# Redesigning a minibinder against gamma-glutamyl-gamma-aminobutyrate hydrolase, one mutant at a time

The target is gamma-glutamyl-gamma-aminobutyrate hydrolase from Spirochaetota, possibly one domain of it.

Target sequence: MKPRIGISTFFDNQGRSDYSAVNRNYVDSVLRGGGLPCPIPVCSDLALAAAYVEAVDGLLLSGGKDIEPAFYNEEPALGLGSIDAERDAWELALFAQAAKAGIPVFGICRGHQLINVAMGGSLVQDLVQTSPEDEVMALPHYPKDFPMDRLYHHIKIDEGSLLRDIFGKARLRVNSFHHQAVKVLAPGLKATAAAPDGVIEGYESIDASRFILGVQFHPEALTAKFPEFIPLFRAFIEACGQSA

Starting minibinder: MPGINLDLLDMAIDTARWMGEGLARYVDRSLARGVPPEDIFSPDNPRAVRFQKAMARLDAYHAELLEEIAESARR

Folding the sequences together gives this model.
Amino acid sequence: MKPRIGISTFFDNQGRSDYSAVNRNYVDSVLRGGGLPCPIPVCSDLALAAAYVEAVDGLLLSGGKDIEPAFYNEEPALGLGSIDAERDAWELALFAQAAKAGIPVFGICRGHQLINVAMGGSLVQDLVQTSPEDEVMALPHYPKDFPMDRLYHHIKIDEGSLLRDIFGKARLRVNSFHHQAVKVLAPGLKATAAAPDGVIEGYESIDASRFILGVQFHPEALTAKFPEFIPLFRAFIEACGQSA
Amino acid sequence: MPGINLDLLDMAIDTARWMGEGLARYVDRSLARGVPPEDIFSPDNPRAVRFQKAMARLDAYHAELLEEIAESARR
Repeated sequence: MKPRIGISTFFDNQGRSDYSAVNRNYVDSVLRGGGLPCPIPVCSDLALAAAYVEAVDGLLLSGGKDIEPAFYNEEPALGLGSIDAERDAWELALFAQAAKAGIPVFGICRGHQLINVAMGGSLVQDLVQTSPEDEVMALPHYPKDFPMDRLYHHIKIDEGSLLRDIFGKARLRVNSFHHQAVKVLAPGLKATAAAPDGVIEGYESIDASRFILGVQFHPEALTAKFPEFIPLFRAFIEACGQSA
Repeated sequence: MPGINLDLLDMAIDTARWMGEGLARYVDRSLARGVPPEDIFSPDNPRAVRFQKAMARLDAYHAELLEEIAESARR
């Protein structure tokens, strides 16, 4: 039986209608990894998070808008993009329930950042505006005219990490579409991959009994063209089958 | 090229390019801020100190790539 993978969604207002939506790349990548994709709607009743977590075998937190800085005890800074505070509160509740239940969690881009915030870390609110000395980092993490399925920069993957076991490589080329990044990593997480400028590109739980994995790049956009990214989803989904 | 890992070489070339682009951008922005040319890289300029630290990080990463290229060529 395929593990049920809860995929976080967002409300997409299209004038006449407000759709519960998620990029199909997440759905397709979960299918390629051997899981059953189960989109989870944003709910204003946070008490429902426990029920949704019980209905799935693992949680995949998808990409999206910036996270409300109040959730990491900061005031909004220059360069902060659009936020969706209802989605933020909902996904923090989903994560809290998933962690309590001990089911695997995989965060991609925004989801990578949200897990960090949920566990007590913080974010750089805009890589371009927040730190002028980072101007020399020179690595544009949000290239303007690149399609999401194009490899762009490379990352170094730490020896002994889950990502190293998955990819079998010390260095990997990835895509990049983000202007925020992890600032202070939560104490329950350890960084396991970084871009050449030091931006954290991957982390995992320090507790080896828990599968909590985050990546800053967008592997869901890569699995169709680059099958070497499918093992990332497969490893997450296999962990979901083991905990069920 | 026998013995040369072309993927690692491409990564080293990309890193060197990013270092060059970062230097050019730092100089251009310093001039736009009105920093006197003699102060752009001065150790008394806090922005210059931060720039040099960030560049040193890229340089260390680039050096690691060159070592990996040499090591892979010996196999």

Every structure and every binding outcome below was computed by a prediction model; none was measured.

## F51M, M55L and E68N

Problem: The reference is always the best design so far, which here is the starting binder. What happens to binding in the F51M, M55L, E68N variant?

Solution: Predicted binding goes down. All three positions lie on the binder's second helix. In the reference, F51 rests against target V136 and E68 forms a salt bridge with target R171, while M55 has no steady contact. The mutant's own contacts can't be modelled reliably. Asparagine has no charge to offer R171, which may contribute, but the mutations are not separated. The reference stays.

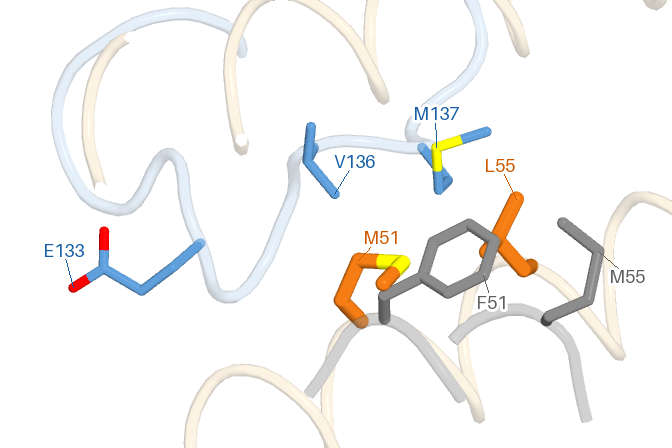
Binder mutations F51M and M55L beside target residues E133, V136 and M137, with the old side chains in gray, the new ones in orange and the target in blue. The close-ups each come from a single predicted structure, whose polar contacts are dashed; the description keeps to bonds found in a majority of the models.

## R25T, M55L and E68G

Problem: If R25T, M55L and E68G were made in the starting binder, would binding to the target suffer?

Solution: Yes, the model expects it to suffer badly. On helix 1, R25 uses its side chain to hydrogen-bond the backbone of target A138. On helix 2, E68 pairs with target R171. Threonine is shorter than arginine and glycine has no side chain at all, so both links are probably lost, though no dependable pose exists to confirm it. The reference is unchanged.

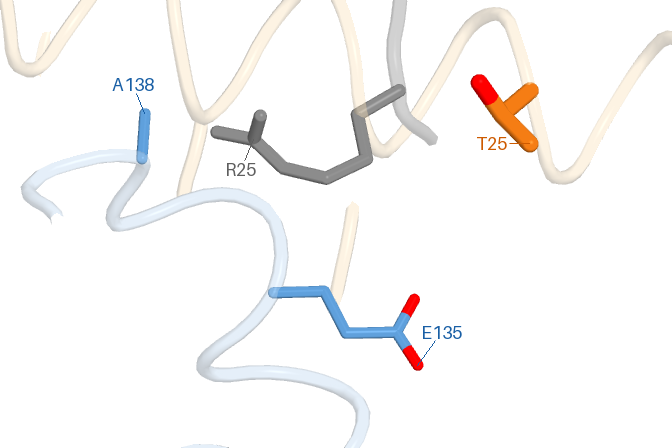
Binder mutation R25T, laid onto the earlier design's pose, near target residues E135 and A138.

## G22D, R57E and E64L

Problem: Describe the change in predicted affinity resulting from G22D, R57E and E64L, again made in the starting binder.

Solution: Predicted affinity falls a long way. G22, on helix 1, only grazes target A138. On helix 2, R57 lies against target D197, and E64 bridges to target K156 and R171. Leucine cannot form those salt bridges, a likely part of the loss. R57E also brings a negative charge towards D197, but the trial cannot apportion the damage, and the new contacts are uncertain. The reference stays.

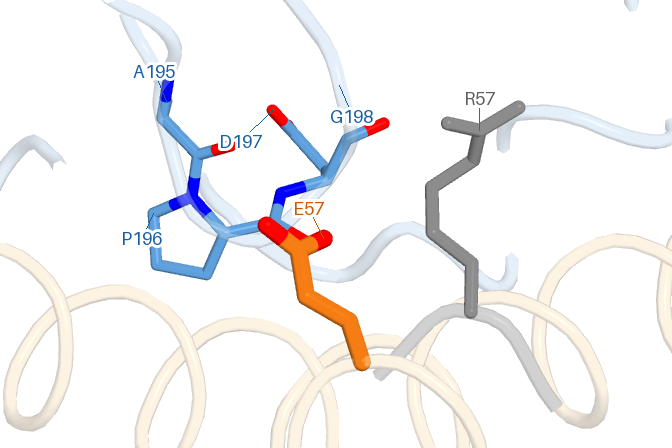
Binder mutation R57E, laid onto the earlier design's pose, near target residues A195, P196, D197 and G198.

## D10E, M11F and R33A

Problem: Classify the effect of D10E, M11F and R33A on interface affinity: enhancing, neutral, or detrimental?

Solution: Neutral, by prediction. All three sit on helix 1. E10 gains a salt bridge with target R173, while nearby D7 loses its own. F11 still covers H154, R171 and R173 on the target, as M11 did, though M11's backbone hydrogen bond to H154 disappears. A33 gives up R33's salt bridge with target E135. The likeliest reading is that gains and losses offset. The starting binder remains the reference.

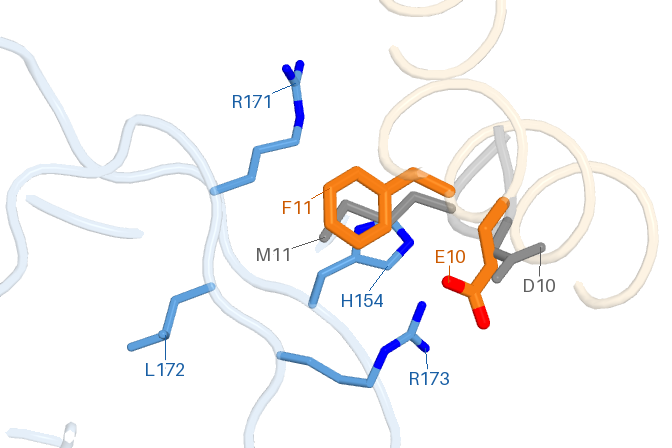
Binder mutations M11F and D10E near target residues H154, R171, L172 and R173.

## T15Q and R57S

Problem: Were the binder to carry T15Q and R57S, how would it fare against the target relative to the reference?

Solution: Likely worse than the reference. T15, on helix 1, makes only slight contact with target H154, and R57, on helix 2, lies against target D197. Glutamine is larger than threonine, and serine is much shorter than arginine and uncharged. The mutant's interface is not modelled with confidence, so the contacts do not reveal which change matters. Neither is kept.

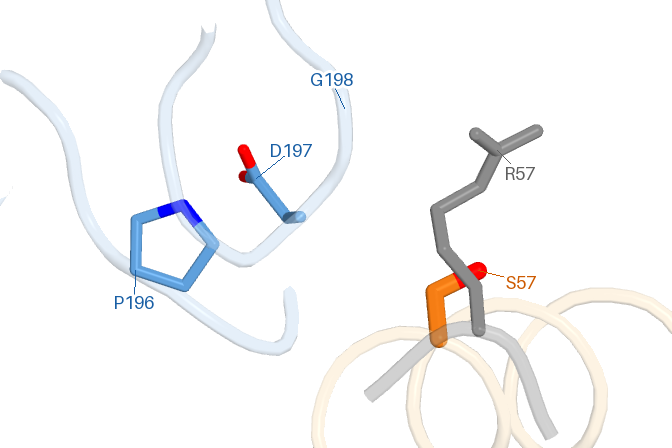
Binder mutation R57S near target residues P196, D197 and G198.

## D7E, R50M and R57N

Problem: What happens to binding in the D7E, R50M, R57N variant of the starting binder?

Solution: It likely stays put. On helix 1, D7 gives up its salt bridge with target R173, and E7 instead comes close to target K169. On helix 2, M50 rests on target M137 where R50 had lain against E133, and N57 keeps only light contact with P196 and D197. The nonpolar M50–M137 contact may help make up for what is lost. None of the mutations is carried forward.

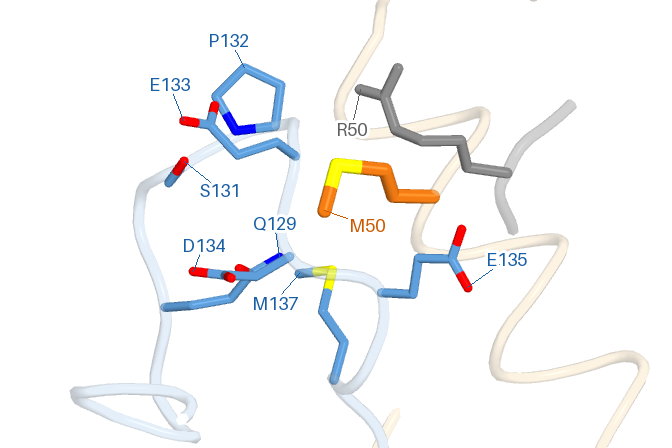
Binder mutation R50M near target residues Q129, S131, P132, E133, D134, E135 and M137.

## L58V and E64Q

Problem: If L58V and E64Q were made, would binding to the target suffer?

Solution: Yes, severely, according to the prediction. Both positions are on helix 2. L58 covers target P196 and D197, and E64 makes salt bridges with target K156 and R171. Glutamine is close to glutamate in size but carries no charge, so losing those salt bridges is a plausible cause. Valine is also smaller than leucine, and the pair is not tested separately. With no trustworthy new pose, the reference stays.

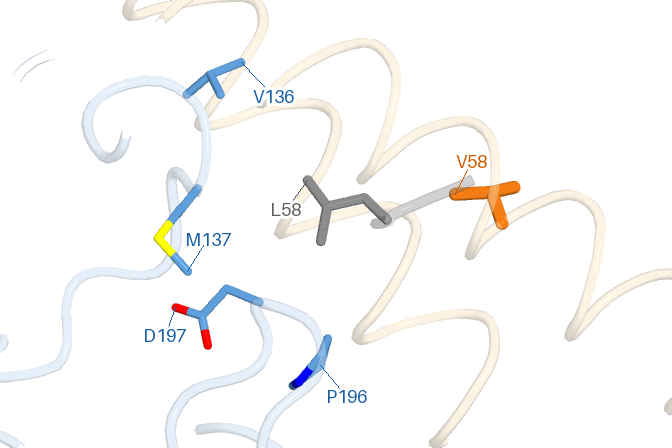
Binder mutation L58V, laid onto the earlier design's pose, near target residues V136, M137, P196 and D197.

## D10E, L23Q and F51Y

Problem: Describe the change in predicted affinity resulting from D10E, L23Q and F51Y in the starting binder.

Solution: Predicted affinity holds steady. On helix 1, E10 forms a salt bridge with target R173, and Q23 just reaches V136 and M137. On helix 2, Y51 keeps F51's contact with target V136 and adds M137, which M55 and L58 now touch too. Tyrosine remains a large aromatic residue, which probably explains why the contact survives. The extra contacts bring no predicted gain, and the reference is unchanged.

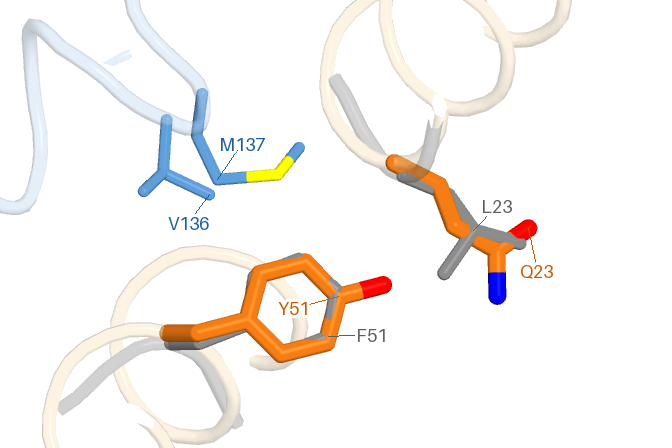
Binder mutations F51Y and L23Q near target residues V136 and M137.

## R25K, Y61W and E64D

Problem: Classify the effect of R25K, Y61W and E64D on interface affinity: enhancing, neutral, or detrimental?

Solution: Enhancing, by prediction. On helix 2, W61 keeps a hydrogen bond to target H154 and spreads over H154, I155, K156, A195 and P196, though Y61's contacts with R171 are lost. D64 retains the salt bridge with K156 but not the one with R171. On helix 1, K25 trades the hydrogen bond to A138 for contact with V136. Tryptophan's larger surface may help, but the mutations arrive together. All three are carried forward in the new reference.

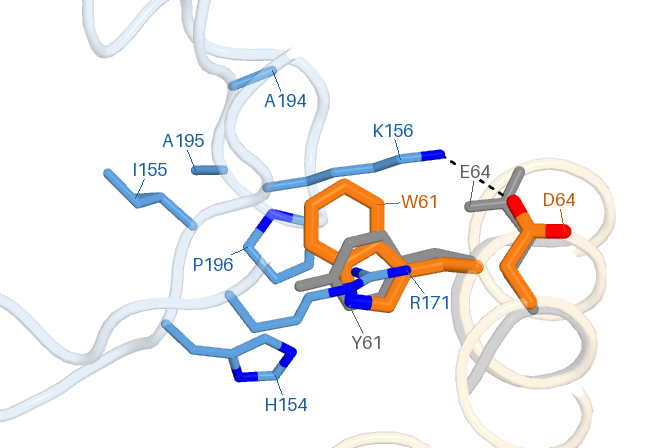
Binder mutations Y61W and E64D near target residues H154, I155, K156, R171, A194, A195 and P196.

## G22F and R29E

Problem: Were the new reference to carry G22F and R29E, both on helix 1, how would it fare against the target?

Solution: Likely on par with the reference. F22 settles against target V136, M137 and A138, which G22 only grazed. E29, however, loses R29's salt bridge with target E135, and binder R47 loses its salt bridge with target E133. Glutamate has the same charge as E135, so it cannot replace that pairing; this may cancel what phenylalanine adds. Neither mutation is kept.

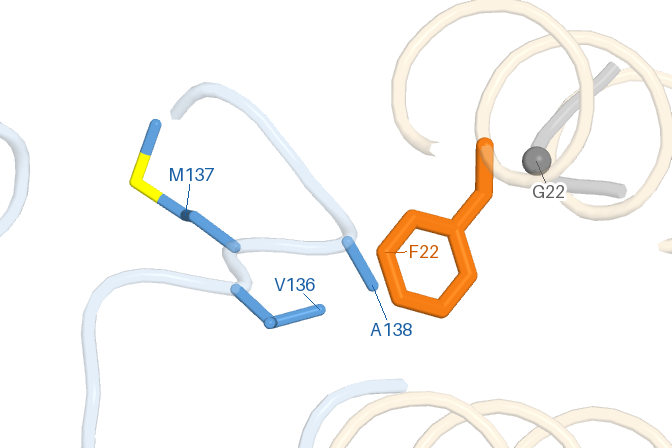
Binder mutation G22F near target residues V136, M137 and A138.

## D7E, W18L and G22F

Problem: What happens to binding when D7E, W18L and G22F, all on helix 1, are made in the reference?

Solution: It likely goes up, by a large margin. F22 covers target M137 and A138. L18 keeps W18's contact with L139 but drops P196, and E7 comes near K169. Binder R33 also gains a salt bridge with target E135. Filling the glycine position with a large nonpolar side chain is a plausible contributor, though no mutation is isolated. All three join the reference.

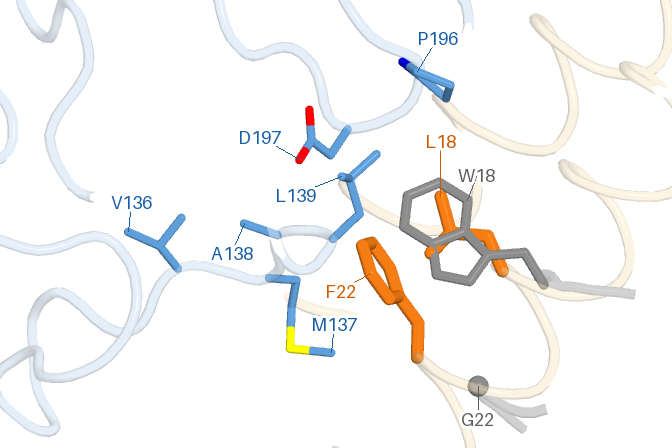
Binder mutations W18L and G22F near target residues V136, M137, A138, L139, P196 and D197.

## D14E and I69L

Problem: If D14E and I69L were made in this reference, would binding to the target suffer?

Solution: Yes, the predicted loss is large. On helix 1, E14 keeps D14's salt bridge with target R173 and even adds a hydrogen bond to H154. On helix 2, position 69 has no steady target contact before or after. Elsewhere, R33 loses its salt bridge with E135, while F22 gains contact with V136. These changes do not convincingly explain so large a drop. The reference stays.

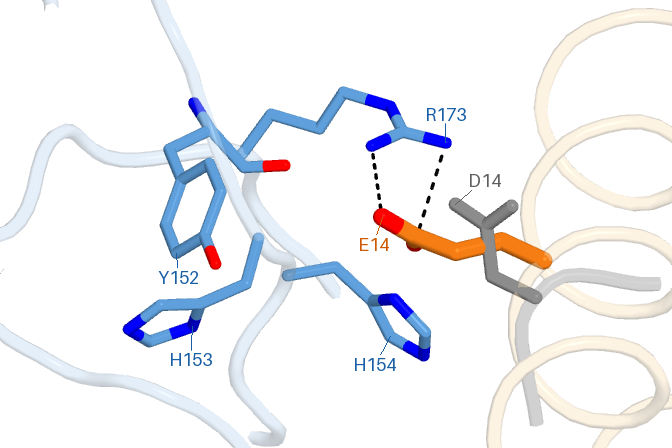
Binder mutation D14E near target residues Y152, H153, H154 and R173.

## M11R, T15P and R57Y

Problem: Describe the change in predicted affinity resulting from M11R, T15P and R57Y.

Solution: Predicted affinity falls sharply. On helix 1, M11 covers target H154, R171 and R173, while T15 lightly meets H154. On helix 2, R57 lies against G198. R11 would put a positive charge beside the target's own arginines, a likely source of repulsion. The other mutations could matter as well, and the mutant's contacts are unresolved. The reference is unchanged.

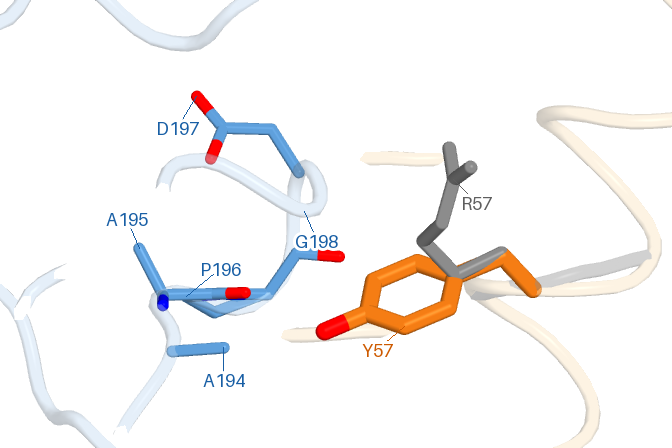
Binder mutation R57Y, laid onto the earlier design's pose, near target residues A194, A195, P196, D197 and G198.

## L58I and W61D

Problem: Classify the effect of L58I and W61D, both on helix 2, on interface affinity: enhancing, neutral, or detrimental?

Solution: Enhancing, by prediction. D61 keeps the hydrogen bond to target H154 and the contact with P196, gives up W61's wider coverage, and gains salt bridges with K156 and R171. I58 touches L139 and D197 as well as P196. Binder D64 loses its salt bridge with K156. An acid between positively charged residues probably suits this site, though L58I may share the credit. Both mutations enter the reference.

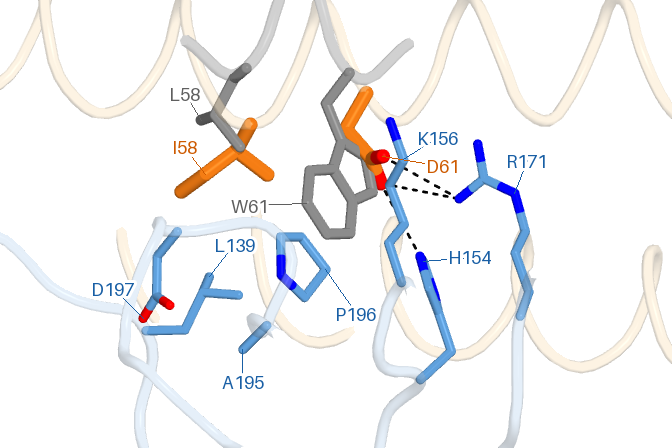
Binder mutations W61D and L58I near target residues L139, H154, K156, R171, A195, P196 and D197.

## M11S, K25E and L65E

Problem: Were the binder to carry M11S, K25E and L65E, how would it fare against the target relative to the reference?

Solution: Likely far worse than the reference. On helix 1, M11 covers target H154, R171, L172 and R173, and K25 barely meets V128. On helix 2, L65 rests on R171. Serine is too small and polar to replace methionine's broad nonpolar contact, which may account for part of the loss. The new interface is not reliably placed, and the reference stands.

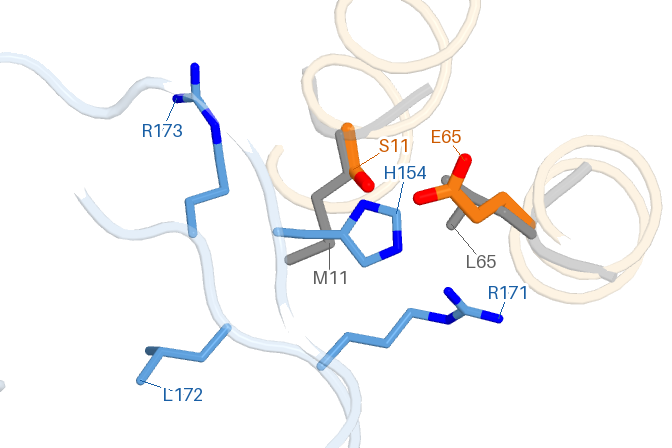
Binder mutations M11S and L65E, laid onto the earlier design's pose, near target residues H154, R171, L172 and R173.

## The final design

The best design overall is the starting binder with D7E, W18L, G22F, R25K, L58I, Y61D and E64D. It is predicted to bind far better than the start.

Final minibinder: MPGINLELLDMAIDTARLMGEFLAKYVDRSLARGVPPEDIFSPDNPRAVRFQKAMARIDADHADLLEEIAESARR

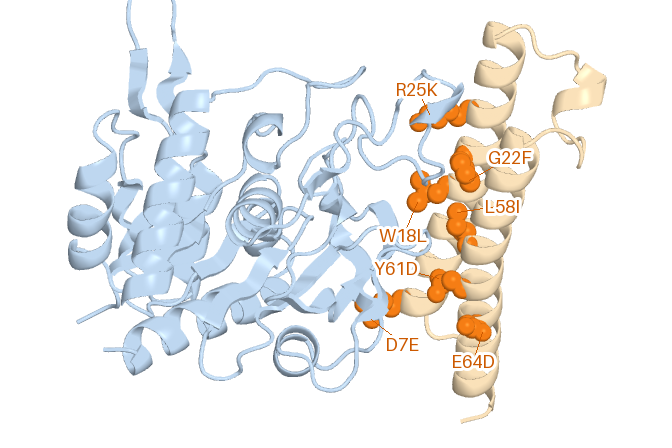
The whole final complex, with the target in pale blue, the binder in pale orange and the side chains that differ from the start as orange spheres.

## What this target wants from a binder

The predictions favor acids facing the target's basic patch. In the final model, binder E7 pairs with K169, D10 and D14 with R173, D61 with K156 and R171, and E68 with R171. Keep D14 as aspartate: the mutant with glutamate there fares far worse, for unclear reasons. Keep E68 too, since both mutants that remove its charge lose ground, always alongside other changes.

Position 11 favors a large nonpolar side chain. Phenylalanine appears in a neutral mutant, whereas arginine and serine appear in much weaker ones. F22, L18 and I58 cover the stretch from M137 to L139, with I58 also reaching P196 and D197. Phenylalanine at 22 looks useful, but its benefit is not isolated; aspartate there appears only in a failing combination.

Around target E135, the final binder offers R29, R33 and R47. Basic residues suit that acid, yet mutants lacking R29 or R33 can hold steady, so neither looks indispensable. R57 lies near D197; asparagine is tolerated in one combination, while glutamate, serine and tyrosine all appear in weaker mutants.

Avoid placing positive charge beside R171 and R173, or stripping acids from that patch without a replacement. Be wary of proline within the helices, which it generally disrupts. These are preferences of a prediction model, drawn mostly from combined mutations, and whether any of these designs really binds is unknown.